# Side-chain replacements in a nanobody against ubiquitin-related modifier 1

A protein surface that mixes hydrocarbon, charged groups and exposed backbone poses a chemical problem: covering it displaces water, and polar groups that lose water need new partners. Our site, formed by helix, strand and loop residues of the ubiquitin-related modifier 1 homolog of Anopheles gambiae, is such a surface.

Target sequence: MDDSIDEEVISGGSTITVEFSGGAETLFGGVKEHIVPLDGSKIVLLEEMLRWLRDHLLTGDAGLFLQENTVRPGILVMINDTDWDLMGETEYILQPGDHILFISTLHGG

Starting nanobody: QLQLVESGGGLVQAGGSMRLSCAASRNSDLTYMGWHRQAPGKQRELVANIIGGQTKYADSVKGRFTISRDNTKNTVYLQMNSLKVEDTAVYYCAAISMEEAAFYWGQGTQVTVSS

In silico complex, binder last:
């Protein structure tokens, strides 16, 4: 699984980094950056990661982050500095080491 | 490498209480510590966690379990009260080290609730 850094990388596994800004971090304990484990979590698509975030990291009102199977309108999503609109949005296949940024630009009720 | 050491598991009667402990092997910037569990044949599920000082509980344990953290010892605790047979599982400690950009699991401790 992790052969490039030798046998030392075992506890790190396949992960991605999720970052929140623009006030979105308040829904996640006020913590801006988080690590999401891909191994054992059955996360392949970004949509599945959104559900994992809701179920494991979200401490605030879910309606302020998610609407149906996607982010609430007014939340921008960047995948490795590229607007997710160019990457397939919720159908994007996550890659180990990805950095996903969620930016809240609106305040909903 | 960060190591998480769980303790406190064992056999307990339904209705009883048990306290689990998990200590991190070094003083890292751990933004997340928590407990997950896995019953035979089921997926690992969140039990409770602490993120930036805020707590989250699975619905099945709300009101019965309490998570707490002692940052001076890099230790997280799970107080389990009013235990049910369905709480039987291997309980895993988990932590996120942002310094290492990694999600860590402990080796797990068995909790068995007998009727």

All structures and binding effects described here are computed, with none measured. Numbering runs sequentially along each chain and follows no antibody scheme. Each mutant is compared with the parent sequence, meaning the best design up to that point. Replacements are always in the binder, and target residues are identified as such.

## G52S

Gly52, in the binding loop CDR2, lightly touches target Gly29 and Val31. With serine here, predicted binding is reduced, and no reliable complex emerges. The loop may need glycine's small size or backbone freedom.

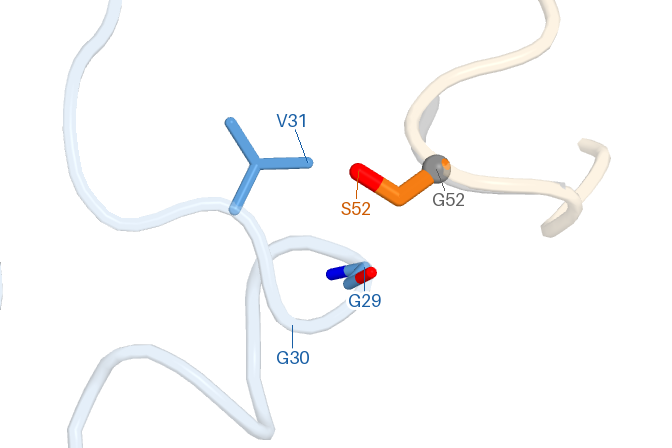
G52S overlaid on the parent pose, with the old residue gray, the new one orange, and target Gly29, Gly30 and Val31 blue. Only one of the repeated predictions is pictured each time, with dashes for its possible hydrogen bonds; some don't hold up in repeat predictions, and the text doesn't count them.

## A101G

Ala101 in CDR3 grazes target Thr15 and Ile35. Removing its methyl group is predicted to boost binding, so Gly101 enters the parent sequence. Glycine brushes the same residues plus target Ser11, a difference too faint to explain the gain.

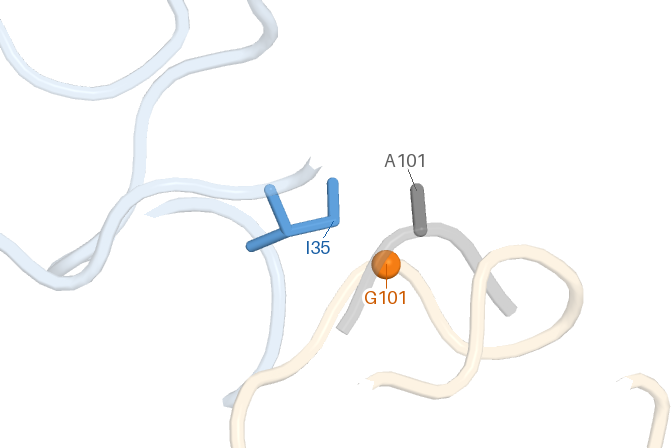
A101G beside target Ile35.

## I96S

Ile96 in CDR3 rests against target Ile35. The serine mutant is predicted to bind more tightly and is carried forward. Ser96 keeps that contact, while binder Thr31 loses target Val31. A smaller side chain may let the loop settle more comfortably against the strand.

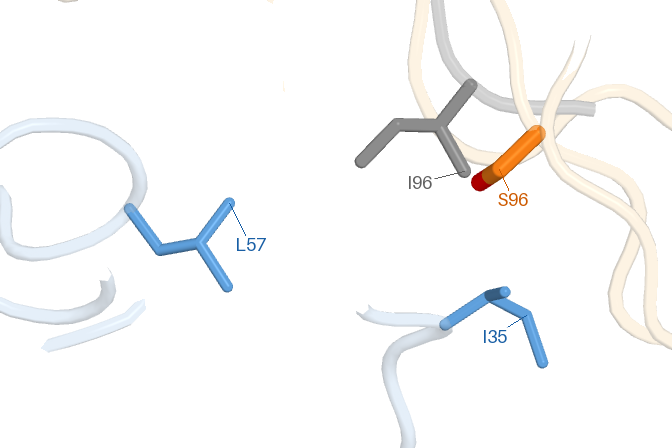
I96S with target Ile35 and Leu57.

## N49L and I51S

In CDR2, Asn49 hydrogen-bonds to the backbone of target His56, and Ile51 lies against target Val31 and Leu57. Replacing both sharply reduces predicted binding. No dependable pose remains. Leucine's side chain cannot hydrogen-bond and serine offers little nonpolar surface, so either could be responsible.

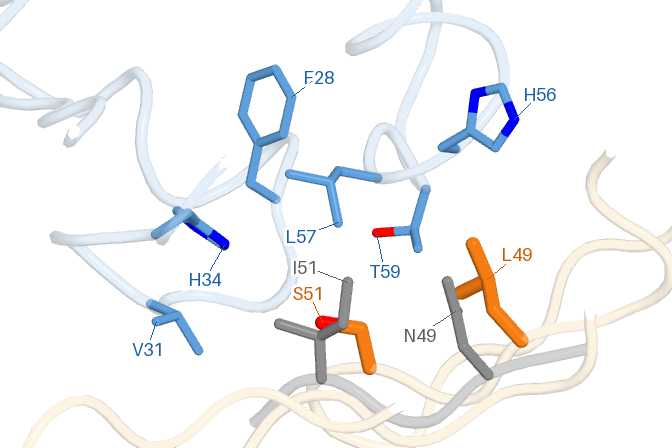
N49L and I51S near target Val31, His56 and Leu57.

## T55D and F103V

Thr55 in CDR2 has no stable target contact, whereas Phe103 in CDR3 covers target Ile35 and Pro37. The modelled interface deteriorates greatly, leaving the binder's placement uncertain. Valine probably cannot span the surface the ring covers, though the added charge at position 55 may also matter.

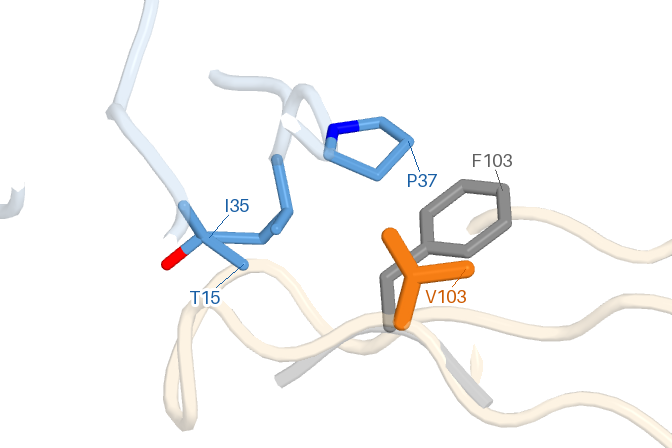
F103V overlaid on the parent pose, near target Thr15, Ile35 and Pro37.

## S96R and F103W

Ser96 and Phe103 both contact target Ile35, and the ring also reaches target Pro37. This mutant is predicted to bind far more weakly and has no convincing pose. Two enlarged side chains may crowd the same patch, but their effects cannot be separated.

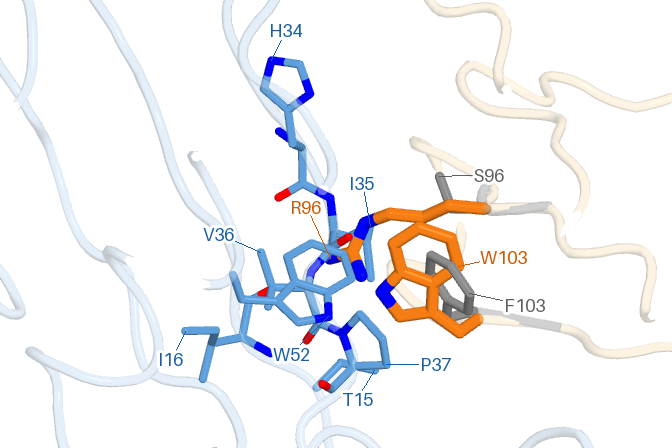
S96R and F103W overlaid on the parent pose, around target Ile35, Pro37 and Trp52.

## I51V and M98L

Ile51 touches target Val31 and Leu57, while Met98 in CDR3 lies along target Glu33, His34 and Ile35. Predicted binding is improved, and both replacements are kept. Val51 retains only target Val31, and Leu98 retains target Glu33 and Ile35. Compact hydrophobic side chains may fit better despite touching less, although neither replacement can be credited alone.

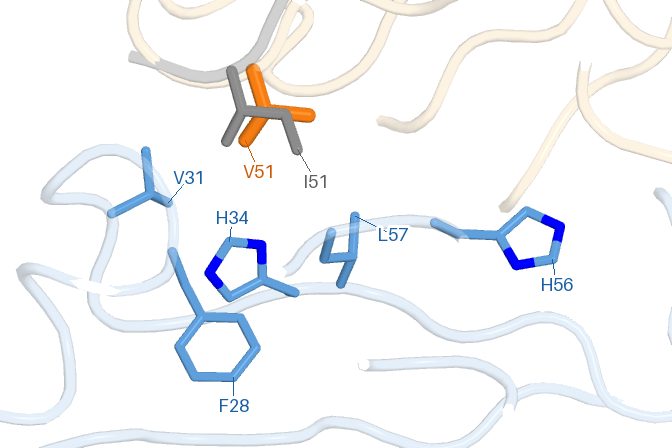
I51V among target Phe28, Val31 and Leu57.

## G52D and L98F

Gly52 skims target Gly29 and Val31, and Leu98 sits against target Glu33 and Ile35. Together the replacements are predicted to diminish binding. Asp52 presses on target Val31, and Phe98 adds target Thr17 to leucine's contacts. Placing a carboxylate against hydrocarbon may be costly, or the ring may fit poorly.

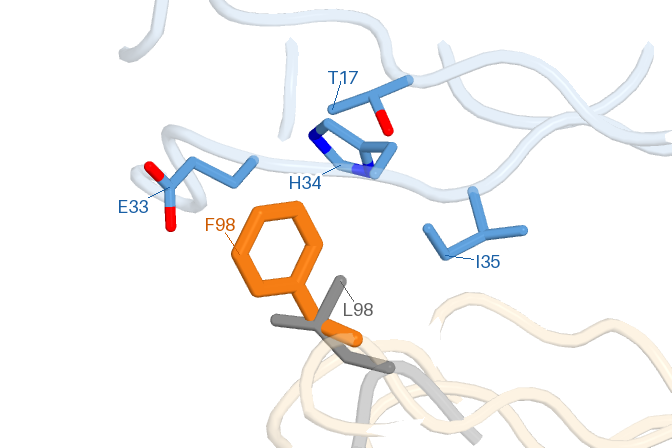
L98F with target Thr17, Glu33, His34 and Ile35.

## Y32F and L98H

Tyr32 in CDR1 leans on target Leu57, and Leu98 spans target Glu33 and Ile35. Predicted binding is greatly reduced. Phe32 preserves its contact, while His98 hydrogen-bonds to target Glu33 but leaves target Ile35. Binder Val51 switches from target Val31 to Leu57, and binder Thr31 regains target Val31. Lost nonpolar packing at position 98 is a plausible cause, though the missing tyrosine hydroxyl may contribute.

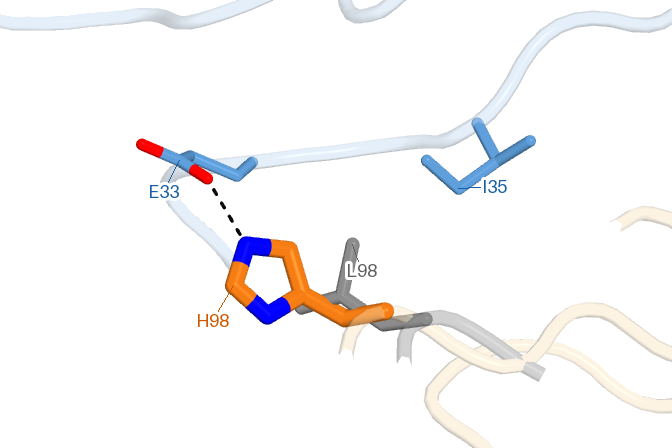
L98H beside target Glu33 and Ile35.

## L98Q

Leu98, in contact with target Glu33 and Ile35, now changes alone. The mutant is predicted to bind more weakly. Gln98 touches and hydrogen-bonds to target Glu33 but gives up target Ile35. An exposed hydrogen bond competes with water, so it probably cannot repay the lost hydrophobic contact.

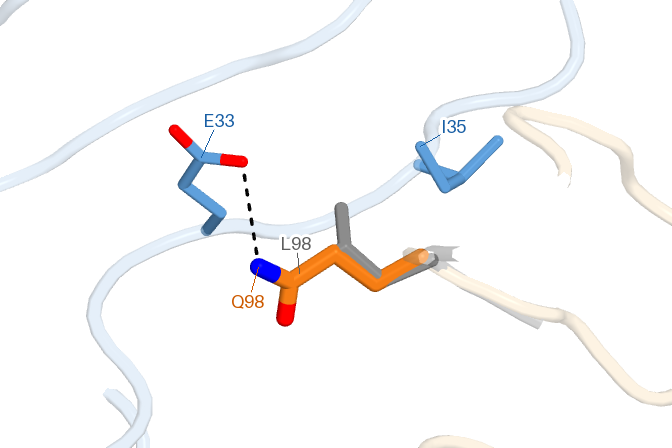
L98Q beside target Glu33 and Ile35.

## G53D and L98M

Gly53 in CDR2 has no regular target partner, and Leu98 meets target Glu33 and Ile35. The modelled interface deteriorates. Asp53 grazes target Gly29, Met98 adds target His34, and binder Val51 moves from target Val31 to Leu57. These contacts give no clear explanation, though methionine's flexibility or the loss of glycine could carry a cost.

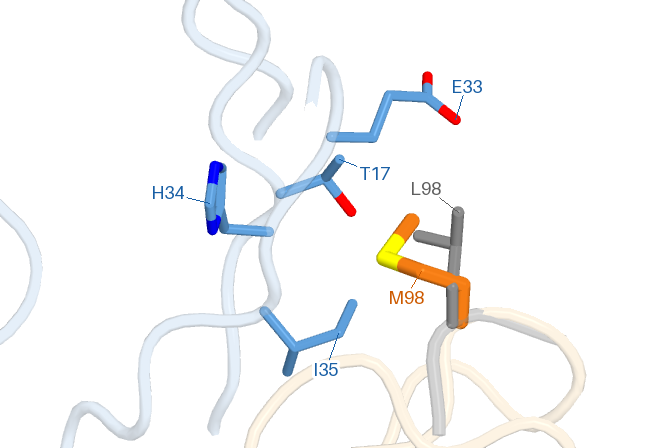
L98M along target Glu33, His34 and Ile35.

## N49K

Asn49 makes its hydrogen bond with the backbone of target His56. Lysine is predicted to diminish binding severely, and no trustworthy pose is found. Although lysine can donate hydrogen bonds, its length and charge probably do not suit the place of a short, neutral amide.

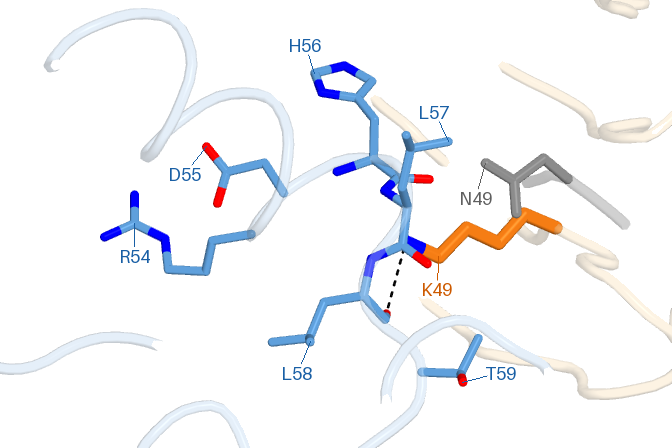
N49K near the target segment from Arg54 to Thr59.

## N49Q and V51M

Asn49 bonds to the target His56 backbone, while Val51 touches target Val31. With both lengthened, predicted binding is much reduced and the arrangement of the complex is uncertain. Glutamine preserves the amide, which suggests that exact reach matters, but methionine could also crowd the site.

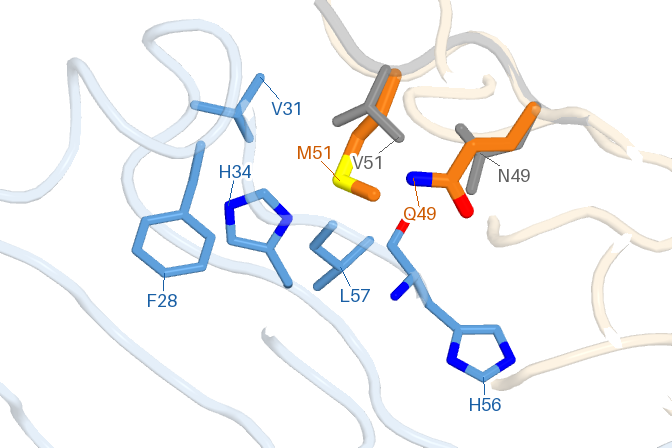
N49Q and V51M overlaid on the parent pose, near target Val31, His56 and Leu57.

## L98Y

Leu98 bridges target Glu33 and Ile35. The tyrosine mutant is predicted to bind more weakly. Like histidine and glutamine, Tyr98 gains a hydrogen bond to target Glu33 and loses target Ile35. The repeated pattern suggests that the nonpolar contact is the more valuable one.

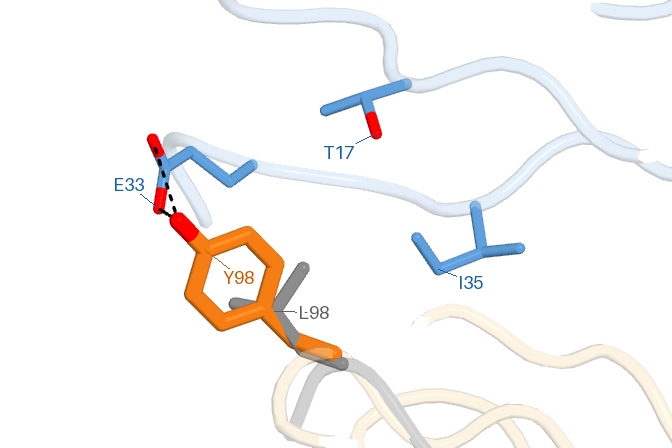
L98Y with target Thr17, Glu33 and Ile35.

## F103V and Y104W

In this parent sequence, Phe103 covers target Ile35 and Pro37 and shares a main-chain hydrogen bond with target Gly12. Neighbouring Tyr104 has no persistent contact. The modelled interface deteriorates markedly, without a reliable pose. Both mutants containing Val103 fare badly, which points to the missing ring, although neither isolates it.

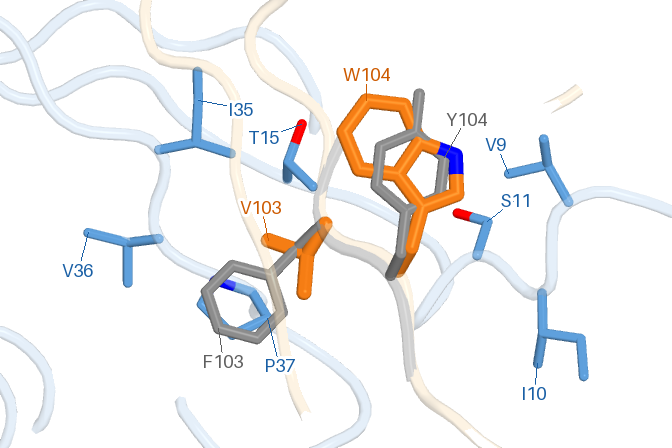
F103V and Y104W overlaid on the parent pose, near target Ser11, Ile35 and Pro37.

## Y32M and G101A

Tyr32 contacts target Leu57, and the Gly101 backbone hydrogen-bonds to target Thr15. Predicted binding is improved, and this mutant becomes the parent sequence. Met32 only brushes target Leu57, and Ala101 keeps the hydrogen bond. Binder His36 gains target His56, binder Val51 trades target Val31 for Leu57, and binder Phe103 trades target Ile35 for Trp52.

Removing the tyrosine ring may permit this repacking toward the helix, though the two effects are not separated. Glycine outperforms alanine at position 101 in an earlier parent, so that preference may depend on context or be outweighed here.

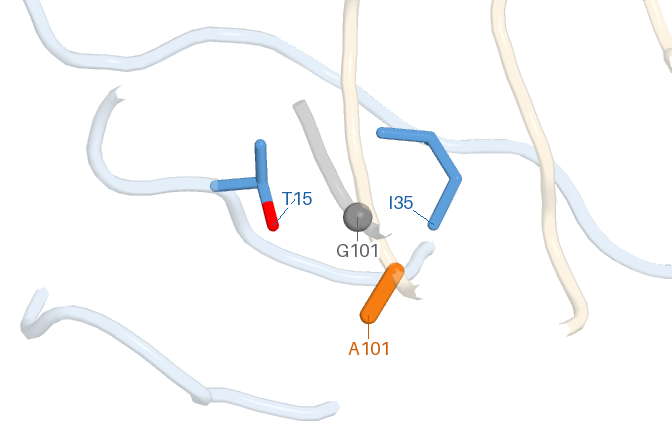
G101A beside target Thr15 and Ile35.

## K56A

Lys56 in CDR2 hydrogen-bonds to the backbone of target Arg54 and Leu58 and lies against target Asp55, His56 and Leu58. Cutting it back to alanine greatly reduces predicted binding, and no credible pose remains. Lysine's ammonium group probably satisfies exposed carbonyls at the helix end, which a methyl group cannot do.

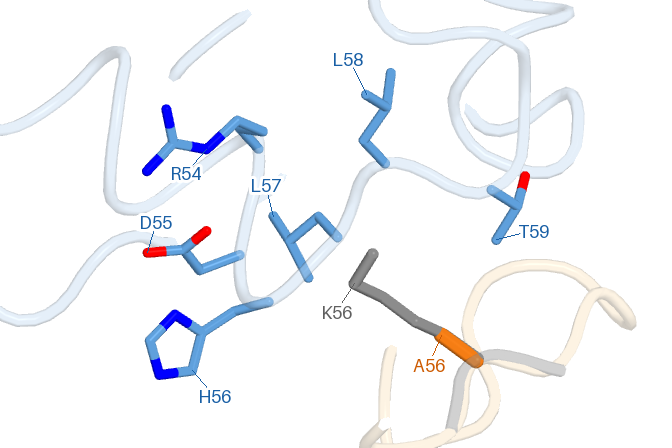
K56A overlaid on the parent pose, facing target Arg54 through Thr59.

## G52R and S96E

Gly52 has glancing contact with target Gly29 and Val31, as Ser96 now does with target Ile35. The mutant is predicted to bind far more weakly. Arg52 meets target Val31, while Glu96 lies against target His34 and Ile35, hydrogen-bonding to the former and to the backbone of the latter.

The pose shifts, and binder Thr31, Leu98 and Phe103 gain target Val31, His34 and Ile35, respectively. However, binder Val51 leaves target Leu57, and the backbone hydrogen bonds from binder Ala101 to target Thr15 and binder Trp105 to target Ser11 disappear. The new contacts apparently fail to compensate for the displacement.

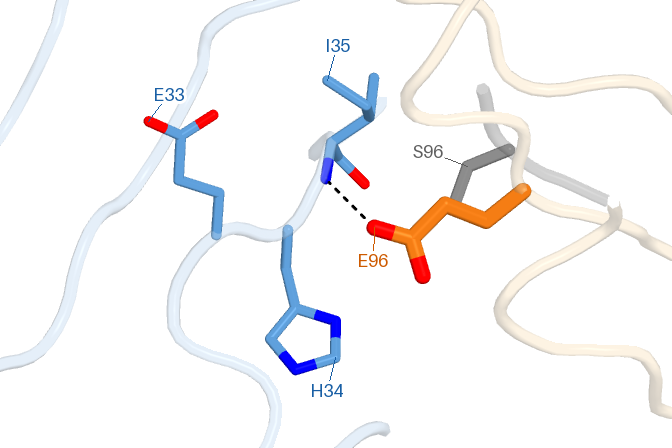
S96E beside target Glu33, His34 and Ile35.

## The resulting design

The best design carries Y32M, I51V, I96S and M98L, with position 101 back at alanine. It is predicted to bind far more tightly than the starting nanobody, and its interface is modelled with confidence.

Final sequence: QLQLVESGGGLVQAGGSMRLSCAASRNSDLTMMGWHRQAPGKQRELVANIVGGQTKYADSVKGRFTISRDNTKNTVYLQMNSLKVEDTAVYYCAASSLEEAAFYWGQGTQVTVSS

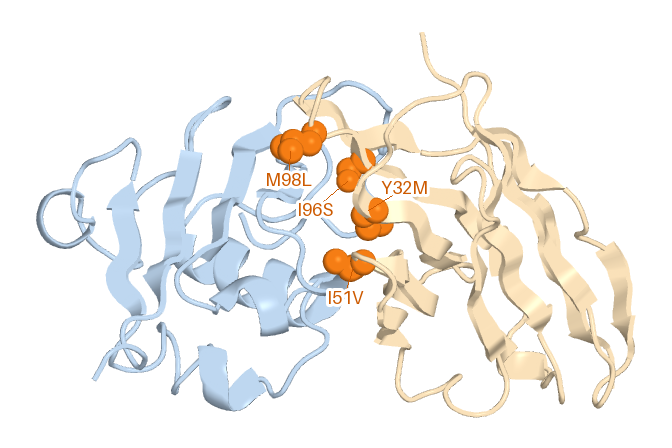
The final complex, with the target pale blue, the binder pale orange, and side chains that differ from the start as orange spheres.

## What this target wants from a binder

At the end of the target helix, the predictions favor polar side chains that reach the backbone precisely: Asn49 and Lys56 of the binder. Around them, framework His36 and Leu46 contact target His56, and a compact Val51 meets target Leu57.

Along the strands, they favor nonpolar Leu98 against target Glu33 and Ile35, with a small serine at position 96. Binder Phe103 supplies a ring against target Pro37 and Trp52, while backbone hydrogen bonds tie binder positions 101, 103 and 105 to target Thr15, Gly12 and Ser11.

The predictions argue against replacing binder Gly52 or Asn49, truncating Lys56, or putting polar groups at position 98. Paired replacements also caution against valine at 103 and long, charged side chains at 96. In these models, an extra hydrogen bond does not pay when it comes at the cost of established packing or backbone contacts.